# Fitting a nanobody to an actinomycete DNA-binding protein

How does a binder grip a surface that mixes charge, oily patches and exposed backbone? Polar groups give up water when buried and need new partners, while nonpolar ones need a close fit. Our site, on a DNA-binding protein from Actinomycetes, presents all of these across its strands and loops.

The target: MDANVIASLDPIRLAGARCAECGTTTFPAQADCPRCARRTMNRIELPTEGVLWTWTTQTFQPKAPYAAPSTGFEPFPVGYVDLGDVIVEARLEADPEALRVGTRMRLVPLTLLVDGGQPVIGYAFAPATGGSA

The starting nanobody: QVQLQESGGGLVQAGGSLRLSCAVSGSISSIGRMDWYRQAPGKQRELVASLLRFGITDYADSVKGRFTITRDNAKNTVYLQMNSLKPEDTAVYYCHARVPDRDNPNIRYGYWGQGTQVTVSS

Predicted starting complex, target first:
């Protein structure tokens, strides 16, 4: 687990940084401001909800360190979720046919790999529940 | 590169209204987040209002119901309408833009305006 990406696991939270001088914000967290070129970044927890900006489908197996499940590779949606502070690229836990630009999204944990060893936990975004469903 | 120019500040009696303007170089549609901040003498700069994509807005509790952030895309301008002003609203007001990097949207570059003074007398 990279602490500059995941701030905590229970509940899952993402790490970012914001410049005390100019307000530049990044994901993952980093010490140097890419605008000011000074060590002015303060770590922040990013919001856990946002809106889907755009997405596509990952139709071929990604390079390492991704490992396909034992059942074989299946395509999955990947998108950019605008959290207000920053836009975050993430796997989307949703039926692609249900996704629209502006879909409200919430942060969820994602098991990336279980291969007889310890689970490797990452993150994803899923549609936020918005009513009676 | 984005440049921001505030205007509309001034002196107003308590209970009055002001509208601040933030003129933006370039298209506002390319800017992911516009904010108004304020800083009173001897205090830290505080977030007052935010305007995000798709018209989402958010406000500090101290100004909810009194302040409204809007934009006019044709004029490339963001506004802060301030009603029912109180002496505690006295501050320098700044607009701030967070602009996504063209190639890496995980970075939003921050840009400040120069500020405009609002003074509310009792």
């Amino acid at each position: 687990m990279d602490a500059n990406v995941i701030a905590s696991l229970d509940p899952i939270r993402l790490a970012g940084a914001r410049c005390a001088e100019c307000g530049t914000t990044t994901f993952p967290a980093q010490a140097d401001c890419p605008r000011c070129a000074r060590r002015t970044m303060n770590r922040i927890e990013l919001p856990t909800e946002g809106v889907l900006w755009t997405w596509t489908t990952q139709t071929f197996q990604p390079k390492a360190p991704y490992a396909a499940p034992s059942t074989g590779f299946e395509p999955f949606p990947v998108g950019y979720v605008d959290l207000g502070d920053v836009i975050v690229e993430a796997r989307l836990e949703a039926d692609p046919e249900a996704l629209r630009v502006g879909t409200r999204m919430r942060l969820v944990p994602l098991t990336l790999l279980v291969d007889g060893g310890q689970p490797v936990i990452g993150y994803a975004f899923a549609p936020a529940t918005g009513g009676s469903a | 590169q984005v440049q921001l120019q505030e205007s509309g500040g001034g002196l107003v009696q308590a209970g009055g209204s002001l509208r601040l303007s933030c003129a933006v170089s370039g298209s506002i549609s390319s800017i992911g987040r516009m904010d108004w901040y304020r800083q009173a003498p001897g205090k830290q700069r505080e977030l007052v209002a935010s305007l995000l994509r798709f018209g989402i807005t958010d406000y500090a509790d101290s100004v909810k119901g009194r302040f409204t952030i809007t934009r006019d895309n044709a004029k490339n301008t963001v506004y802060l309408q301030m009603n029912s002003l109180k002496p505690e609203d006295t501050a320098v007001y700044y607009c701030h833009a967070r602009v996504p990097d063209r190639d890496n949207p995980n970075i939003r570059y921050g840009y400040w305006g120069q500020g405009t003074q609002v003074t509310v007398s009792s």

Nothing here is measured in a laboratory; every structure and outcome is a computed prediction. Numbering runs sequentially along each chain, with no antibody scheme. Each step makes substitutions in the working design, the best binder so far.

## Step 1

Problem: What is the verdict on Gly32 to Asn with Arg108 to Pro?

Solution: Strongly detrimental, by prediction, with no reliable pose. In CDR3, Arg108 pairs with the backbone of target Thr25 and forms a salt bridge with target Asp82. Proline has neither the backbone NH nor the charge, a plausible cause, though Asn32 in CDR1 may contribute.

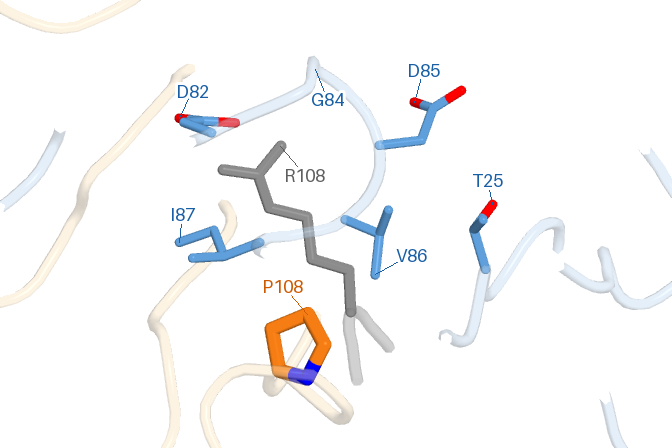
Arg108 to Pro near target Thr25, Asp82 and Val86, with the old side chain gray, the new one orange and target residues blue. In every panel, a dashed line is a polar contact in that particular model; only those that persist from model to model count as bonds in the text.

## Step 2

Problem: Which way does Gly110 to Ala shift affinity?

Solution: Downward; predicted affinity drops. The backbone of this CDR3 glycine hydrogen-bonds to target Thr24 and Arg35. Alanine rests against target Gly23 but loses the Thr24 bond, and binder His96 lets go of target Cys22 and Gly23. The added methyl may crowd this spot.

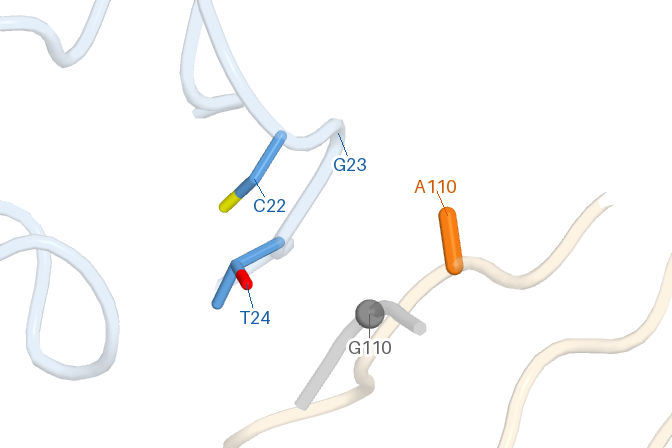
Gly110 to Ala beside target Cys22, Gly23 and Thr24.

## Step 3

Problem: Does combining Arg53 to Tyr, Phe54 to Leu, Ile107 to Gln and Tyr109 to Ser help, hurt or do neither?

Solution: It hurts badly in the prediction, and no dependable complex emerges. In CDR2, Arg53 pairs with target Asp82 and Phe54 covers target Val51 and Val101; in CDR3, Ile107 and Tyr109 lean on target Pro34. All are altered together, so none can be singled out.

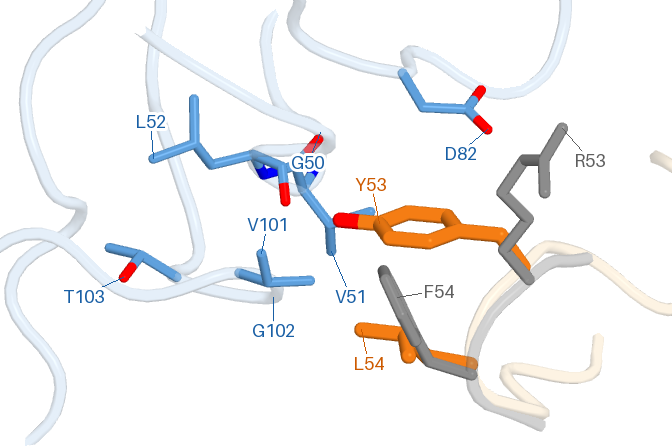
Arg53 to Tyr and Phe54 to Leu, laid onto the earlier pose near target Val51, Asp82 and Val101.

## Step 4

Problem: Can Arg53 to Ser be regarded as beneficial?

Solution: Yes, it is predicted to be, and it enters the working design. Arginine lies against target Trp53 and forms a salt bridge with target Asp82; serine simply hydrogen-bonds to Asp82. Binder Arg33 gains a bond to the backbone of target Gly84. Perhaps a short hydroxyl satisfies the acid without the cost of immobilizing a long side chain.

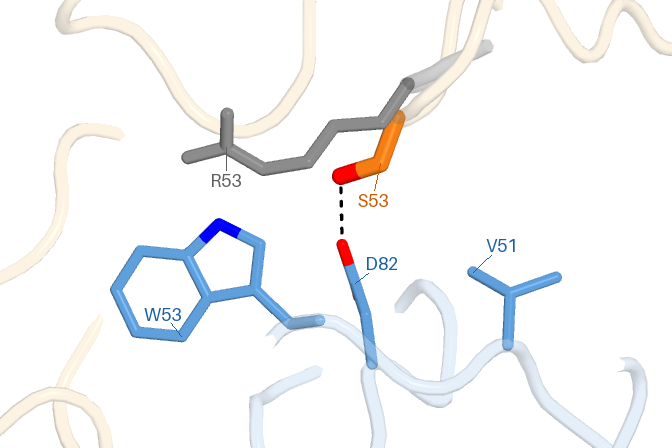
Arg53 to Ser beside target Val51, Trp53 and Asp82.

## Step 5

Problem: Would a variant with Ile56 to Arg and Asn106 to Gly outcompete the working design?

Solution: Plausibly it would, by prediction, and both are kept. Arg56 in CDR2 retains isoleucine's contact with target Val51, though it approaches the like charge of target Arg104. Gly106 in CDR3 gives up side-chain contact with target Phe27 but keeps their backbone pairing. These contacts do not explain the gain, and neither substitution is tested alone.

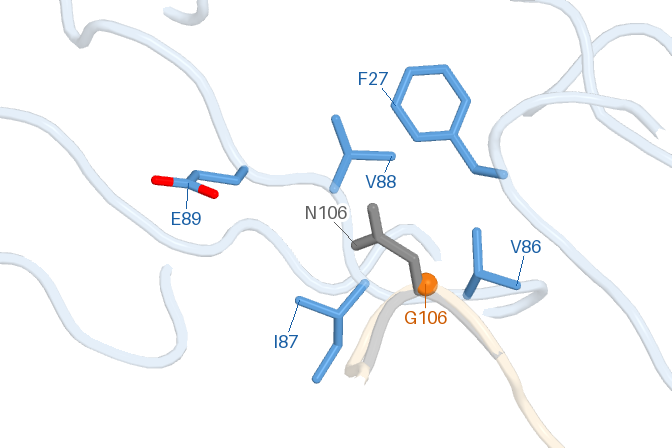
Asn106 to Gly near target Phe27 and Ile87.

## Step 6

Problem: Consider Gly32 to Ile with Arg108 to Ser. Does the pair raise, lower or preserve binding?

Solution: It roughly preserves predicted binding and is not adopted. Ser108 keeps the backbone pairing with target Thr25 and bonds to the backbone of target Asp85, but the salt bridge to Asp82 is gone. Where glycine only grazes Asp82, Ile32 settles against target Asp82, Gly84, Val86 and Ile87.

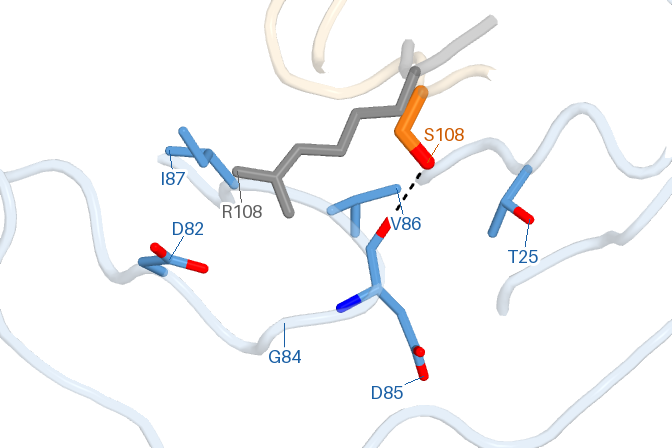
Arg108 to Ser near target Thr25, Asp82 and Asp85.

## Step 7

Problem: What is the verdict on Arg108 to Ser alone?

Solution: Strongly detrimental, the prediction says. Serine again holds the backbones of target Thr25 and Asp85 and loses the Asp82 salt bridge, but now binder position 32 remains glycine. Comparison with step 6 shows that Ile32 compensates, probably by covering surface that arginine vacates.

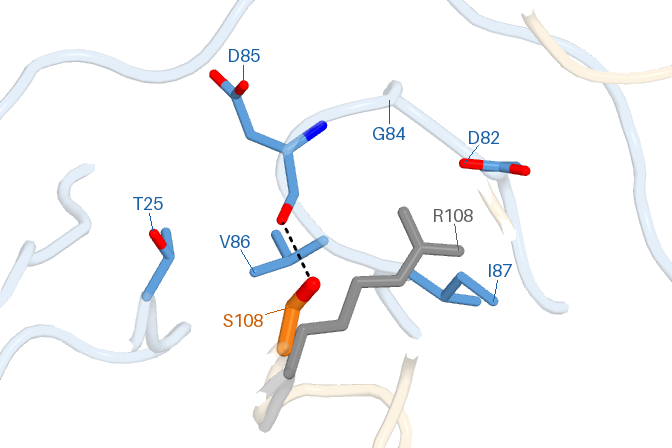
Arg108 to Ser among target Thr25, Asp85 and Val86.

## Step 8

Problem: With Ser53, Arg56 and Gly106 in place, which way does Gly110 to Ala move affinity?

Solution: Downward; predicted affinity falls steeply. Alanine again trades the bond to target Thr24 for contact with Gly23, and binder His96 loses its hold. This time binder Tyr109 also leaves target Pro34, which may deepen the loss.

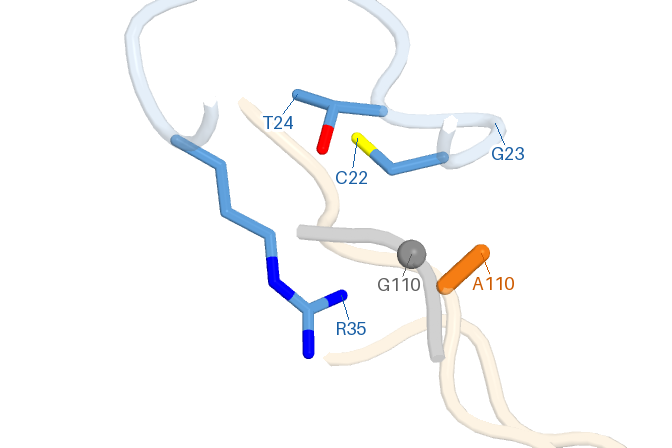
Gly110 to Ala beside target Gly23, Thr24 and Arg35.

## Step 9

Problem: Rate Gly32 to Ile, Pro100 to Leu, Arg108 to Ser and Gly110 to Ala together: helps, hurts or neutral?

Solution: The set helps, by prediction, and all four join the working design. Leu100 in CDR3 meets target Ile87, where proline has no steady contact, and Ile32 rests on target Asp85. Ser108 and Ala110 make much the same contacts as before, yet binder Tyr109 still loses target Pro34.

Two substitutions that are costly alone thus belong to a better combination. The nonpolar fit of Leu100 is an appealing explanation, but no variant isolates it.

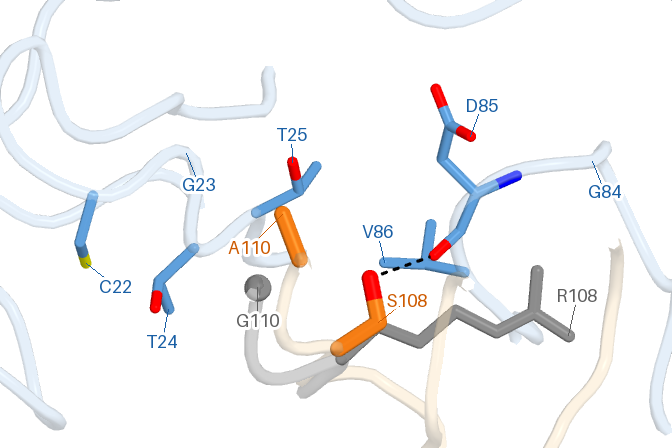
Arg108 to Ser and Gly110 to Ala near target Gly23, Thr24, Thr25 and Asp85.

## Step 10

Problem: Can Arg98 to Ser be considered beneficial?

Solution: No, it is predicted to be highly detrimental, leaving no trustworthy pose. This CDR3 arginine forms a salt bridge with target Asp85 and hydrogen-bonds to target Thr25 and the Gly23 backbone. Serine is presumably too short to span them, and removing the like charge near target Arg18 does not make up for that.

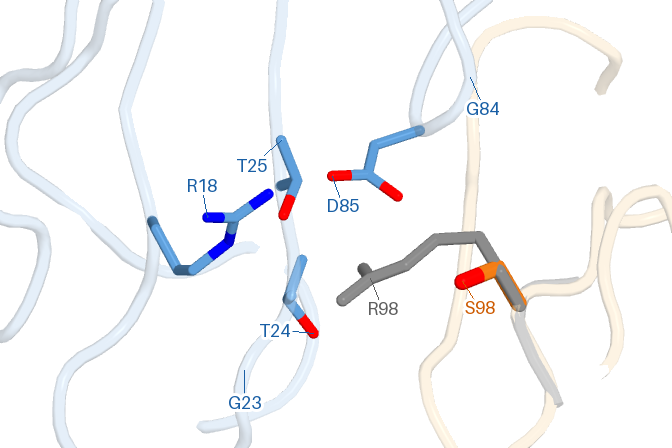
Arg98 to Ser, laid onto the earlier pose near target Arg18, Gly23, Thr25 and Asp85.

## Step 11

Problem: Would the Phe54 to Ile variant outcompete the working design?

Solution: No, it is predicted to lose. Phenylalanine spreads over target Val51, Trp53, Val101 and Gly102, whereas isoleucine reaches only Val51. Both are nonpolar, so the patch seems to reward the breadth of the ring.

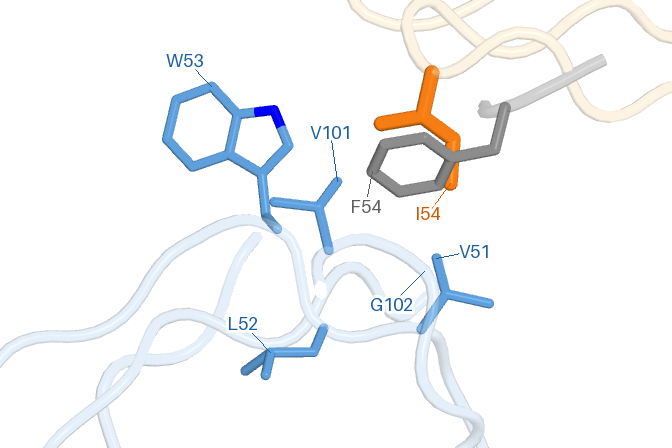
Phe54 to Ile beside target Val51, Trp53, Val101 and Gly102.

## Step 12

Problem: Consider Ile32 to Leu with Ile107 to Asp. Is binding raised, lowered or preserved?

Solution: Predicted binding is sharply lowered, and the pose becomes uncertain. Ile32 rests on target Asp85, and Ile107 on target Pro34. Placing a charge against a proline ring could be costly, but the changed branching at binder position 32 may matter too.

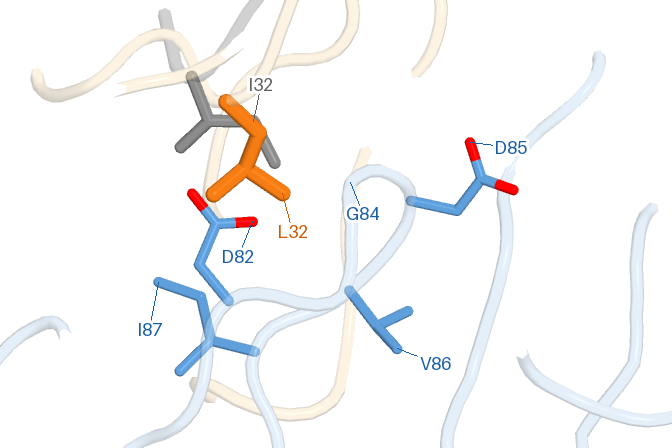
Ile32 to Leu near target Asp82, Asp85 and Ile87.

## Step 13

Problem: What is the verdict on Arg33 to Pro with Ser108 to Lys?

Solution: Severely detrimental in the prediction, with no credible docking. Proline removes the CDR1 salt bridge to target Asp85 and constrains the loop. Lysine replaces a small residue bonded to target Thr25 and Asp85, and may lack room now that Ile32 is present. Either could be responsible.

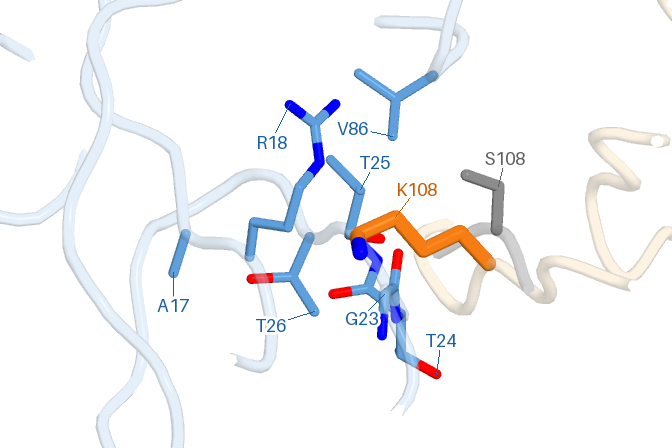
Ser108 to Lys, laid onto the earlier pose near target Arg18, Thr25 and Val86.

## Step 14

Problem: In which direction does Ile107 to Thr shift affinity?

Solution: Neither; predicted affinity is about unchanged, and isoleucine stays. Threonine exchanges contact with target Pro34 for contact with target Thr26. A smaller, uncharged, branched residue apparently serves as well here.

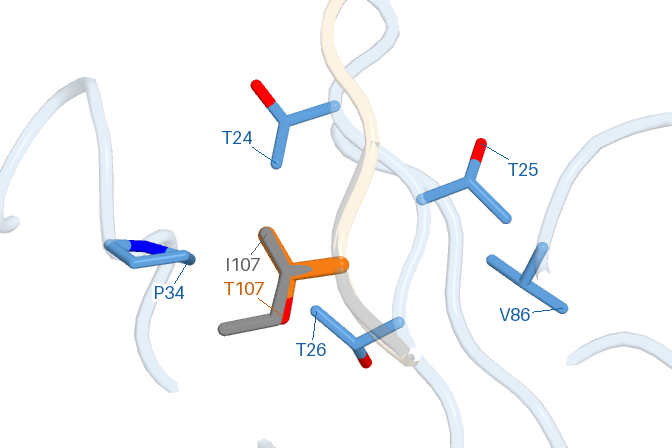
Ile107 to Thr near target Thr26 and Pro34.

## Step 15

Problem: Does Ser108 to Thr help, hurt or prove neutral?

Solution: It is neutral by prediction, so serine remains. Threonine preserves the bonds to the backbones of target Thr25 and Asp85 and adds some contact with Asp85. With the hydroxyl retained, the extra methyl seems to matter little.

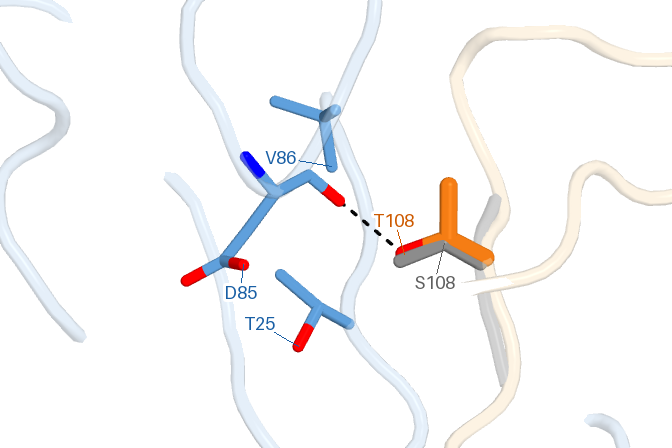
Ser108 to Thr beside target Thr25, Asp85 and Val86.

## Step 16

Problem: Is the combination of Ile28 to Leu, Ser53 to Arg, Gly55 to Asp and Leu100 to Pro beneficial?

Solution: No, it is predicted to be detrimental. Binder positions 28 and 55 make no lasting contact before or after, and Pro100 still touches target Ile87. Arg53 regains its salt bridge with target Asp82, but binder Arg33 and Arg98 both lose theirs with Asp85. That exchange may explain the decline, though no single substitution can be blamed.

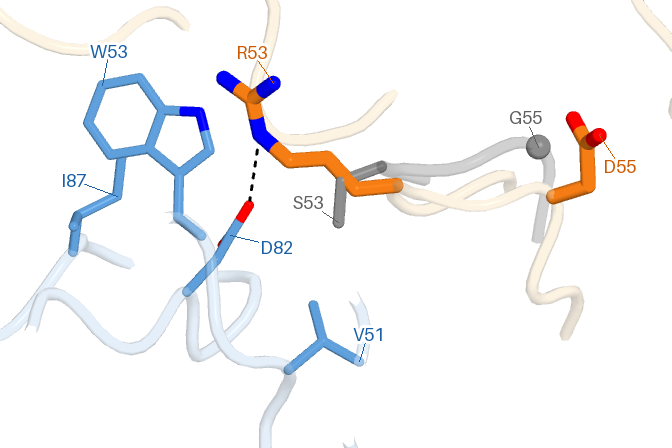
Ser53 to Arg and Gly55 to Asp near target Val51, Trp53 and Asp82.

## What this target wants

The best design comes from step 9 and carries Ile32, Ser53, Arg56, Leu100, Gly106, Ser108 and Ala110. It is predicted to bind far better than the start, with a confidently modelled interface.

Its sequence: QVQLQESGGGLVQAGGSLRLSCAVSGSISSIIRMDWYRQAPGKQRELVASLLSFGRTDYADSVKGRFTITRDNAKNTVYLQMNSLKPEDTAVYYCHARVLDRDNPGISYAYWGQGTQVTVSS

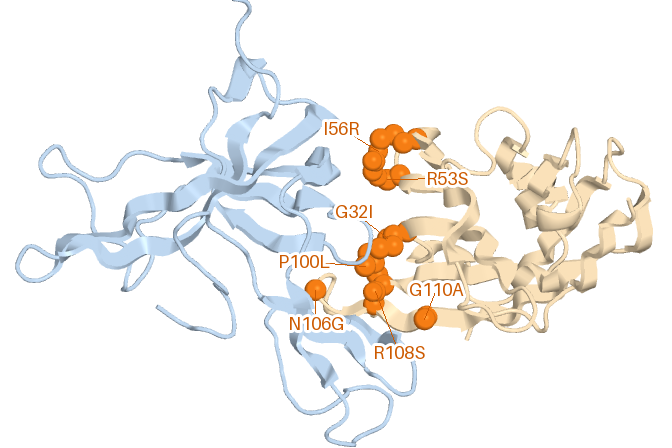
The final complex, with the target pale blue, the binder pale orange and side chains that differ from the start as orange spheres.

The predictions favor long, positive side chains facing target Asp85: binder Arg98 most clearly, and probably Arg33. They favor a broad aromatic at binder position 54, over target Val51, Trp53 and Val101, and serine over arginine at position 53, beside target Asp82.

In CDR3, the favored designs keep backbone pairing from binder positions 105, 106 and 108 to target Ile87, Phe27 and Thr25. Position 107 accepts isoleucine or threonine. Position 108 accepts serine or threonine when Ile32 accompanies it, and Ala110 fares well only alongside Ile32, Leu100 and Ser108.

The predictions argue against shortening Arg98, replacing the Phe54 ring with isoleucine, or introducing Ser108 or Ala110 alone. Proline at 33 or 108, lysine at 108 and aspartate at 107 also deserve caution, although each appears only alongside another substitution.